How a nanobody's loops meet a DUF302 domain: a walk through the substitutions

The patch of target in question is a helix face lying beside a few strands. It is mostly small and greasy, with a handful of polar and charged side chains set into it. The target is a bacterial DUF302 domain-containing protein, and the binder is a nanobody (VHH), numbered sequentially along the chain shown.

Target sequence: MPEELGFEVRLNQPYAQALENVTAALKAEGFGVVTSIDMRATFNEKLGEDFRPYTILGACNPSLAHRMLIQDPVVGLLLPCNVTVEEDAQESSVVRFANPEAILTLGGLQKDSIISEVAREARTRLEQVADALLTS
Starting nanobody: DVQLQASGGGSVQAGGSLRLSCVASQNVFKYFLAGWYRQVPGSQRERVALIINDETYYAGSVEGRFTISRDNAKNSIYLQMNNLKPEDSAVYYCRALDSGDYWGQGTQVTVSS

Predicted starting complex, target first:
């Protein structure tokens, strides 16, 4: 994975267990799953193509999102934070987290000190999610 | 606040069947994850059956014997349990997990040999 785009953890867990644990760990850090896209089901339905189990989760911490959107409504183009869960083997899953601080550089939003501070807090909480998954 | 009400437990002899129901006070089972878990006193709660993005997943110990289903019109999920074994005895809990994490109060299942 590109070094500054996000970060990942590998879990010795089946895909469904990883999905459940990621969602619960996100909630424990204040991130609710507000959207989800099952890419395998989507590719099968829309293209008739098989794909490995892969879900894109839209995770939102309402307090952090509210602080960012009050500051600059353009931030909504970069919300919610994406978290992906992929099966790489029957008992192995990969979880990837978008880095909120890196994403803000795309529009110069990192120049706003309030938005940068909130993005840093979001990154810290997502890193705590990743750590919780590795120790559970 | 969202409330989940589990029911349908009871006592049955090995080889028998039971159907658990869980009704929610709001329409929370349609979103991301809904499921059934079970717990024996002194043990951790274990996953039994899940619906995630309309796909079903089962613990290996119950696969082929248990079936989870969902009725969004009734704000409910169900667990059909067939060919019950004494090791299936536990308190069964329903759950909805998305932007919130909601649990039912549990319903006892007891399977005698």
């Amino acid at each position: 994975m590109p070094e500054e785009l996000g970060f990942e953890v590998r879990l010795n867990q089946p895909y469904a267990q990883a999905l459940e644990n990621v969602t619960a760990a996100l909630k424990a850090e204040g991130f609710g799953v507000v959207t989800s896209i099952d890419m395998r089901a989507t590719f099968n339905e829309k293209l008739g193509e098989d794909f490995r189990p892969y879900t894109i989760l839209g995770a939102c911490n309402p307090s952090l999102a509210h602080r960012m959107l009050i500051q600059d409504p353009v931030v909504g183009l970069l919300l919610p934070c994406n978290v992906t869960v992929e099966e790489d083997a029957q008992e192995s899953s990969v979880v990837r987290f978008a880095n909120p601080e890196a994403i803000l550089t795309l529009g110069g939003l990192q120049k706003d000190s309030i938005i940068s501070e909130v993005a840093r807090e979001a990154r810290t909480r997502l890193e705590q999610v990743a750590d919780a998954l590795l120790t559970s | 606040d969202v409330q989940l009400q589990a029911s349908g437990g009871g006592s049955v002899q090995a080889g028998g069947s039971l159907r658990l129901s869980c009704v929610a006070s709001q329409n929370v089972f349609k979103y991301f994850l809904a499921g059934w878990y079970r717990q024996v006193p002194g043990s951790q709660r274990e996953r039994v059956a899940l619906i995630i993005n309309d796909e079903t997943y089962y613990a290996g110990s119950v696969e082929g014997r248990f079936t989870i289903s969902r009725d969004n019109a009734k704000n409910s999920i169900y667990l059909q349990m067939n060919n019950l074994k004494p090791e299936d005895s536990a308190v069964y809990y329903c759950r909805a997990l998305d932007s919130g994490d909601y649990w039912g109060q549990g319903t006892q299942v007891t399977v005698s040999s």

On the target, the helical part of the patch is A16, Q17, L19, E20, N21, T23, A24 and K27. The strand part is G32, V33, V34, S36, D38, T55 and L57. So there are two acids (E20, D38), one base (K27) and plenty of small or oily surface.

Nothing here was measured: the structures are computed, and each reported effect rests on how a structure prediction model scored the interface. "The template" means the best design so far.

1. The first step made L33->W/N53->H/D98->G, one substitution in each binder loop (CDR1, CDR2, CDR3). The starting nanobody had no settled predicted pose, so the old contacts can't be stated. The binder bearing L33->W/N53->H/D98->G was predicted to engage the target less tightly than the template did, so the template stayed. No reliable pose emerged, and the contacts can't explain the drop.

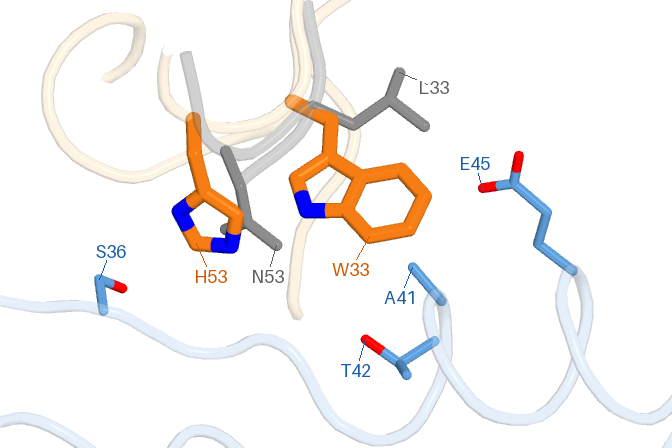
Close-up of L33->W/N53->H, with the old binder laid onto the new pose: old side chains gray, new ones orange, and target residues S36, A41, T42 and E45 blue. Only one of the repeated predictions is pictured each time, with dashes for its possible hydrogen bonds; the description keeps to bonds found in a majority of the models.

2. Next came K30->S/Y31->F in CDR1 and D98->S in CDR3, again with no dependable contacts for the old residues. With K30->S/Y31->F/D98->S, the predicted affinity of the binder for the target fell, and the template was kept. The new residues had no trustworthy placement either, so the cause stays open.

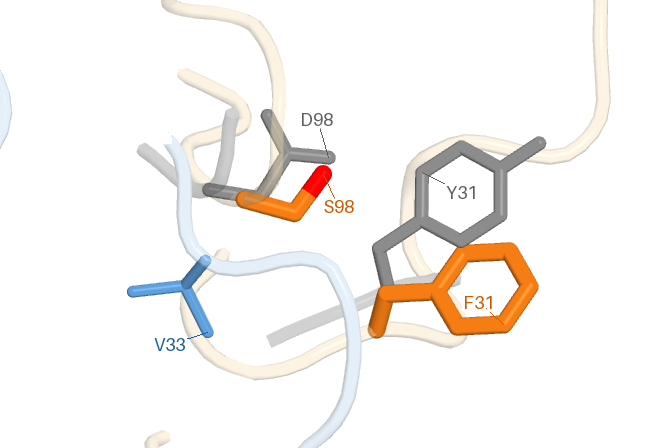
Close-up of Y31->F/D98->S near target residue V33.

3. This step combined F32->P (CDR1), E55->K (CDR2) and S99->E (CDR3). The old residues still had no defined partners on the target. Our model suggested that F32->P/E55->K/S99->E hindered recognition of the target, and the template was unchanged. With no firm pose before or after, blame can't be assigned among the three.

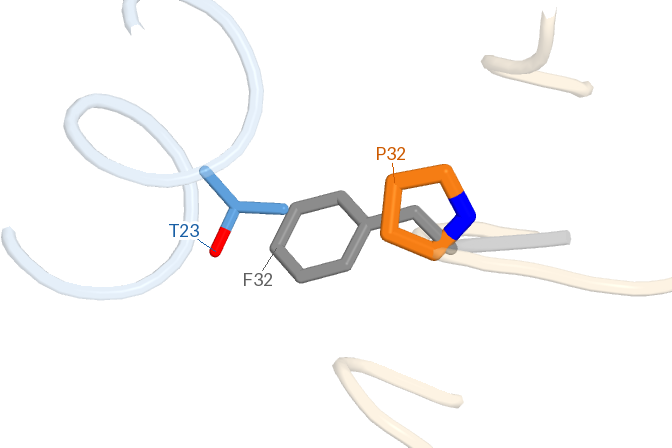
Close-up of F32->P beside target residue T23, with the old binder laid onto the new pose.

4. Three neighbors in CDR3 changed together: D98->G/S99->E/G100->N. Their earlier contacts were unknown, for the same reason. The binder bearing D98->G/S99->E/G100->N was predicted to engage the target far more tightly than the template did, and it became the new template. A defined pose now appeared. G98 and E99 each paired backbone to backbone with the target's V33, E99's backbone also hydrogen-bonded to K27, and its side chain packed against V34. N100 hydrogen-bonded to K27. An acid and a polar amide probably suit the surroundings of a lysine, though the three substitutions can't be separated.

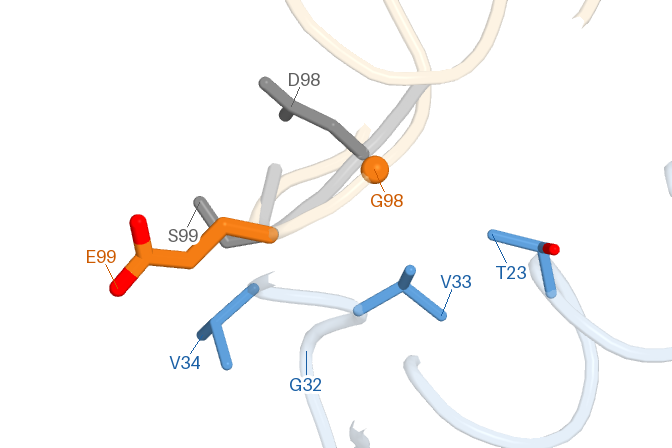
Close-up of D98->G/S99->E near target residues T23, G32, V33 and V34.

5. L50->I/N100->T followed. In the template, L50 (CDR2) only grazed the target's E20, while N100 hydrogen-bonded to K27. With L50->I/N100->T, the predicted affinity of the binder for the target fell sharply, so the template stayed. I50 still grazed E20, but T100 made only slight contact with K27. The binder's R47 also lost its packing on E20 and its hydrogen bond to N21. The lost polar contacts likely contributed.

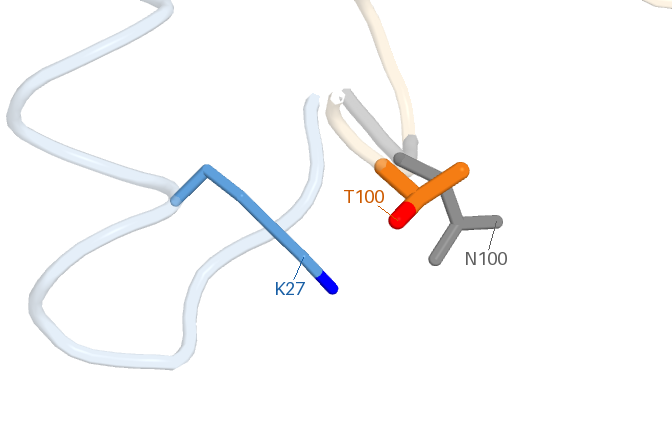
Close-up of N100->T at target residue K27.

6. Here the pair was Y57->L/G98->L. Y57 (CDR2) had packed on the target's A16, and G98 had its backbone pairing with V33. Our model suggested that Y57->L/G98->L hindered recognition of the target, and the template held. The pose shifted. L57 packed on A16, Q17 and E20, and L98 on V33 and T35, but the backbone pairing at 98 was gone, as was packing by L33 and Y37 on E20. The extra greasy contact perhaps did not repay what the shift cost.

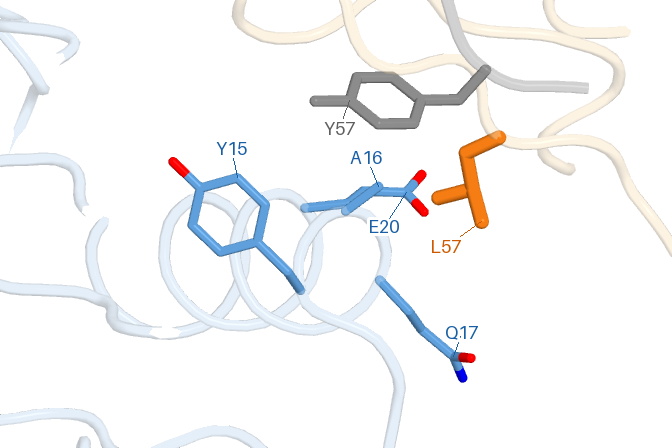
Close-up of Y57->L near target residues Y15, A16, Q17 and E20.

7. Three CDR2 positions changed: I52->V/N53->Y/Y57->Q. I52 had packed on the target's A16 and L19, and Y57 on A16. N53 had hydrogen-bonded to S36 and T55 and packed on D38. The binder bearing I52->V/N53->Y/Y57->Q was predicted to engage the target far less tightly than the template did, which therefore remained. Y53 kept N53's contacts, but V52 lost L19, Q57 merely brushed A16 and Q17, and F32 let go of L19. Trimming oily surface over a greasy patch is a plausible cause.

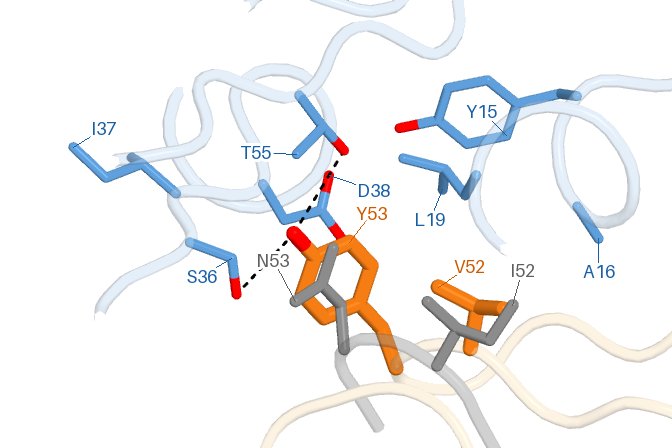
Close-up of I52->V/N53->Y near target residues Y15, A16, L19, S36, I37, D38 and T55.

8. E99->Q/D101->N swapped two CDR3 acids for their amides. E99 had its backbone bonds to the target's K27 and V33 and its packing on V34, and D101 sat loosely near K27. With E99->Q/D101->N, the predicted affinity of the binder for the target fell, and the template was retained. The listed contacts were all unchanged, so they don't explain the loss. Giving up negative charge near a lysine may.

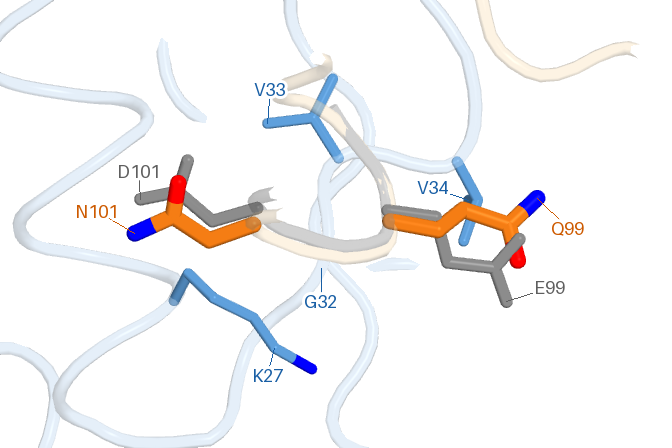
Close-up of E99->Q/D101->N near target residues K27, G32, V33 and V34.

9. L97->Y/G98->E was tried next in CDR3. L97 had packed on the target's T23 and A24, next to G98's backbone pairing with V33. Our model suggested that L97->Y/G98->E strongly hindered recognition of the target, and the template stood. The settled pose disappeared. Two larger side chains may have been too bulky for this close-fitting stretch.

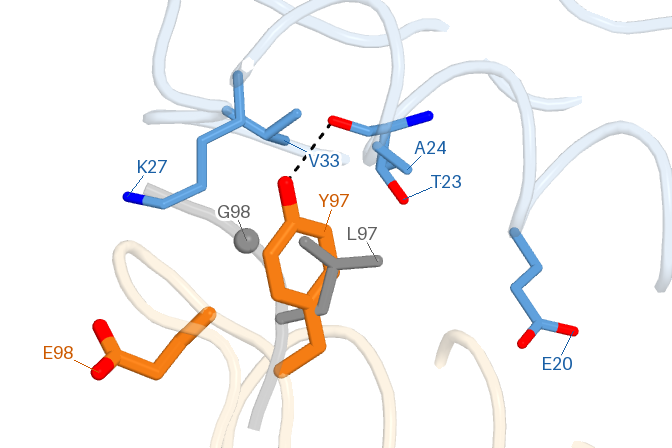
Close-up of L97->Y/G98->E near target residues E20, T23, A24, K27 and V33.

10. F32->D/G98->M paired a CDR1 substitution with one in CDR3. F32 had packed on the target's L19, T23, V33, S36 and L57, and G98 was paired with V33 as before. The binder bearing F32->D/G98->M was predicted to engage the target far less tightly than the template did, and the template was kept. Again no reliable pose survived. A charged aspartate is a poor stand-in for an aromatic ring among oily residues, though G98->M may share the blame.

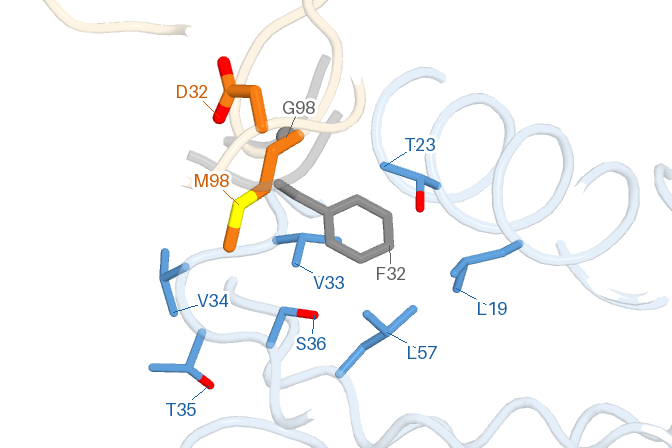
Close-up of F32->D/G98->M near target residues L19, T23, V33, V34, T35, S36 and L57.

11. This step was K30->S/N53->G. K30 had no lasting contact with the target, whereas N53 hydrogen-bonded to S36 and T55 and packed on D38. With K30->S/N53->G, the predicted affinity of the binder for the target rose, and this became the new template. Neither S30 nor G53 made a steady contact, so the contacts don't account for the gain. They suggest only that N53's bonds were dispensable.

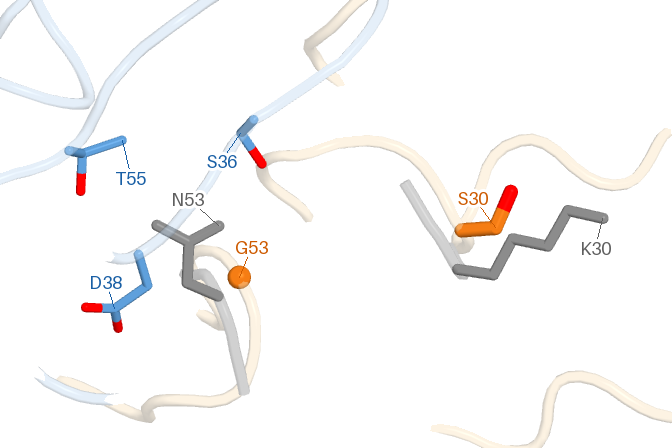
Close-up of K30->S/N53->G near target residues S36, D38 and T55.

12. E99->K/D101->Y returned to CDR3, where E99 still bonded through its backbone to the target's K27 and V33 and packed on V34, with D101 loosely near K27. Our model suggested that E99->K/D101->Y strongly hindered recognition of the target, so the template did not change. The defined pose was lost. Placing a lysine close to the target's own K27 would probably cause repulsion.

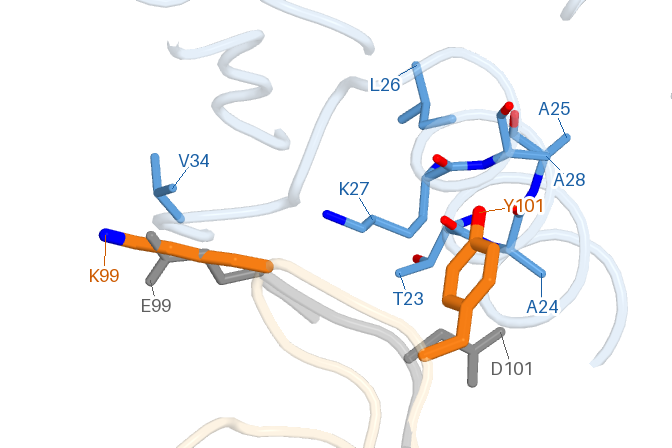
Close-up of E99->K/D101->Y, laid onto the earlier design's pose, near target residues T23, A24, A25, L26, K27, A28 and V34.

13. F32->L/E99->H came next. F32 packed on the target's L19, T23, V33, S36, T55 and L57, and E99 kept the contacts just described. The binder bearing F32->L/E99->H was predicted to engage the target far less tightly than the template did, and the template remained. No dependable pose was left. Leucine is oily but lacks the aromatic ring, and histidine lacks glutamate's negative charge; either could matter.

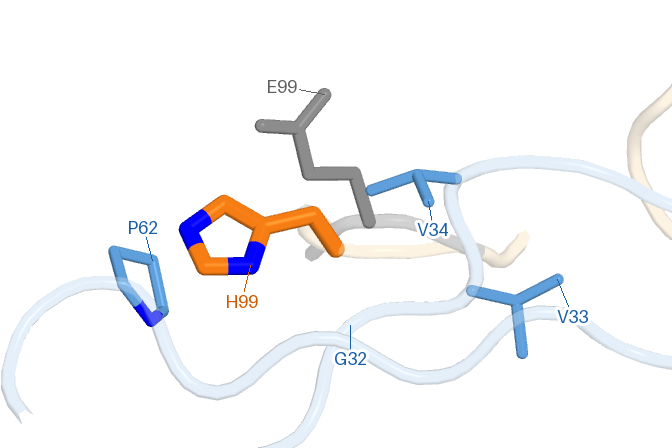
Close-up of E99->H near target residues G32, V33, V34 and P62.

14. L33->V/A34->V altered adjacent CDR1 positions. L33 had packed on the target's E20, and A34 had no steady contact. With L33->V/A34->V, the predicted affinity of the binder for the target rose, giving a new template. V33 packed on both E20 and T23, V34 still touched nothing steadily, and L50 now packed on E20. The smaller valine at 33 may simply fit better here.

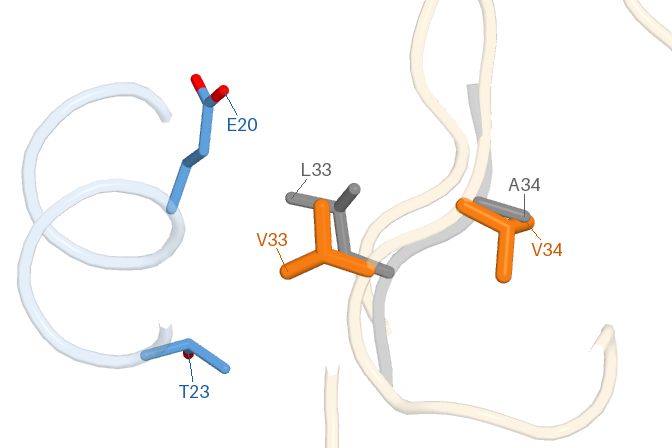
Close-up of L33->V/A34->V near target residues E20 and T23.

15. V33->I/G53->N/G98->T touched all three loops. V33 had packed on the target's E20 and T23, G53 had no steady contact, and G98 was paired with V33 of the target. Our model suggested that V33->I/G53->N/G98->T strongly hindered recognition of the target, and the template stayed. I33 kept both contacts and N53 only skimmed S36 and D38. T98 bonded through its side chain to V33's backbone, replacing the backbone pairing, and F32 lost its packing on V33. That disturbance around the target's V33 is the likeliest clue.

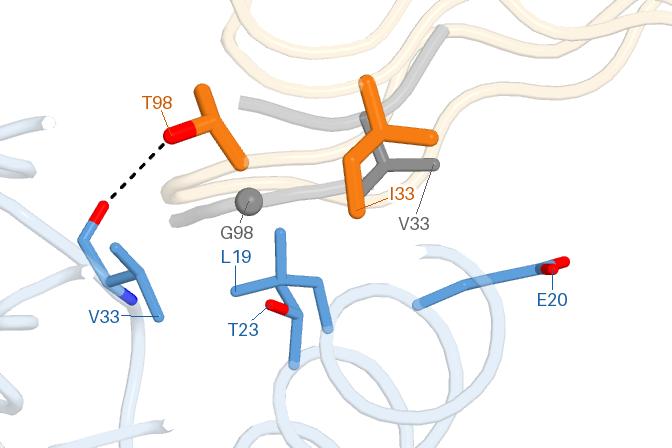
Close-up of V33->I/G98->T near target residues L19, E20, T23 and V33.

The best design overall was therefore the template from step 14, predicted to be far better than the starting nanobody.

Final nanobody: DVQLQASGGGSVQAGGSLRLSCVASQNVFSYFVVGWYRQVPGSQRERVALIIGDETYYAGSVEGRFTISRDNAKNSIYLQMNNLKPEDSAVYYCRALGENDYWGQGTQVTVSS

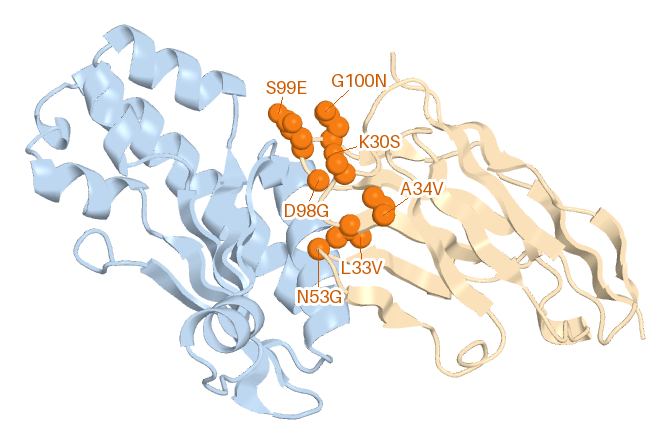
The whole final complex, with the target pale blue, the binder pale orange, and side chains that differ from the start shown as orange spheres.

What this target wants from a binder, as far as the predictions favor anything:

In CDR3, they favor glycine at 98, where every larger residue tried fared worse, always alongside other substitutions. They favor glutamate at 99 and asparagine at 100, both facing the target's K27. Avoid a positive charge at 99. Leucine at 97 suits the small T23 and A24.

In CDR1, they favor phenylalanine at 32 over the oily patch; proline, aspartate and leucine all came with losses. Valine at 33 looks better than leucine or isoleucine, with the same caution about combined substitutions.

In CDR2, keep oily bulk at 52 and an aromatic at 57, over A16 and L19. Glycine at 53 appears sufficient.

Around the target's E20, binder residues R47 and R95 form salt bridges and Y37 adds a hydrogen bond. None of these was varied, but keeping them is sensible. E55 sits near the target's D38, an unfavorable pairing of like charges. Lysine there was tried only before a pose had settled, so that question remains open.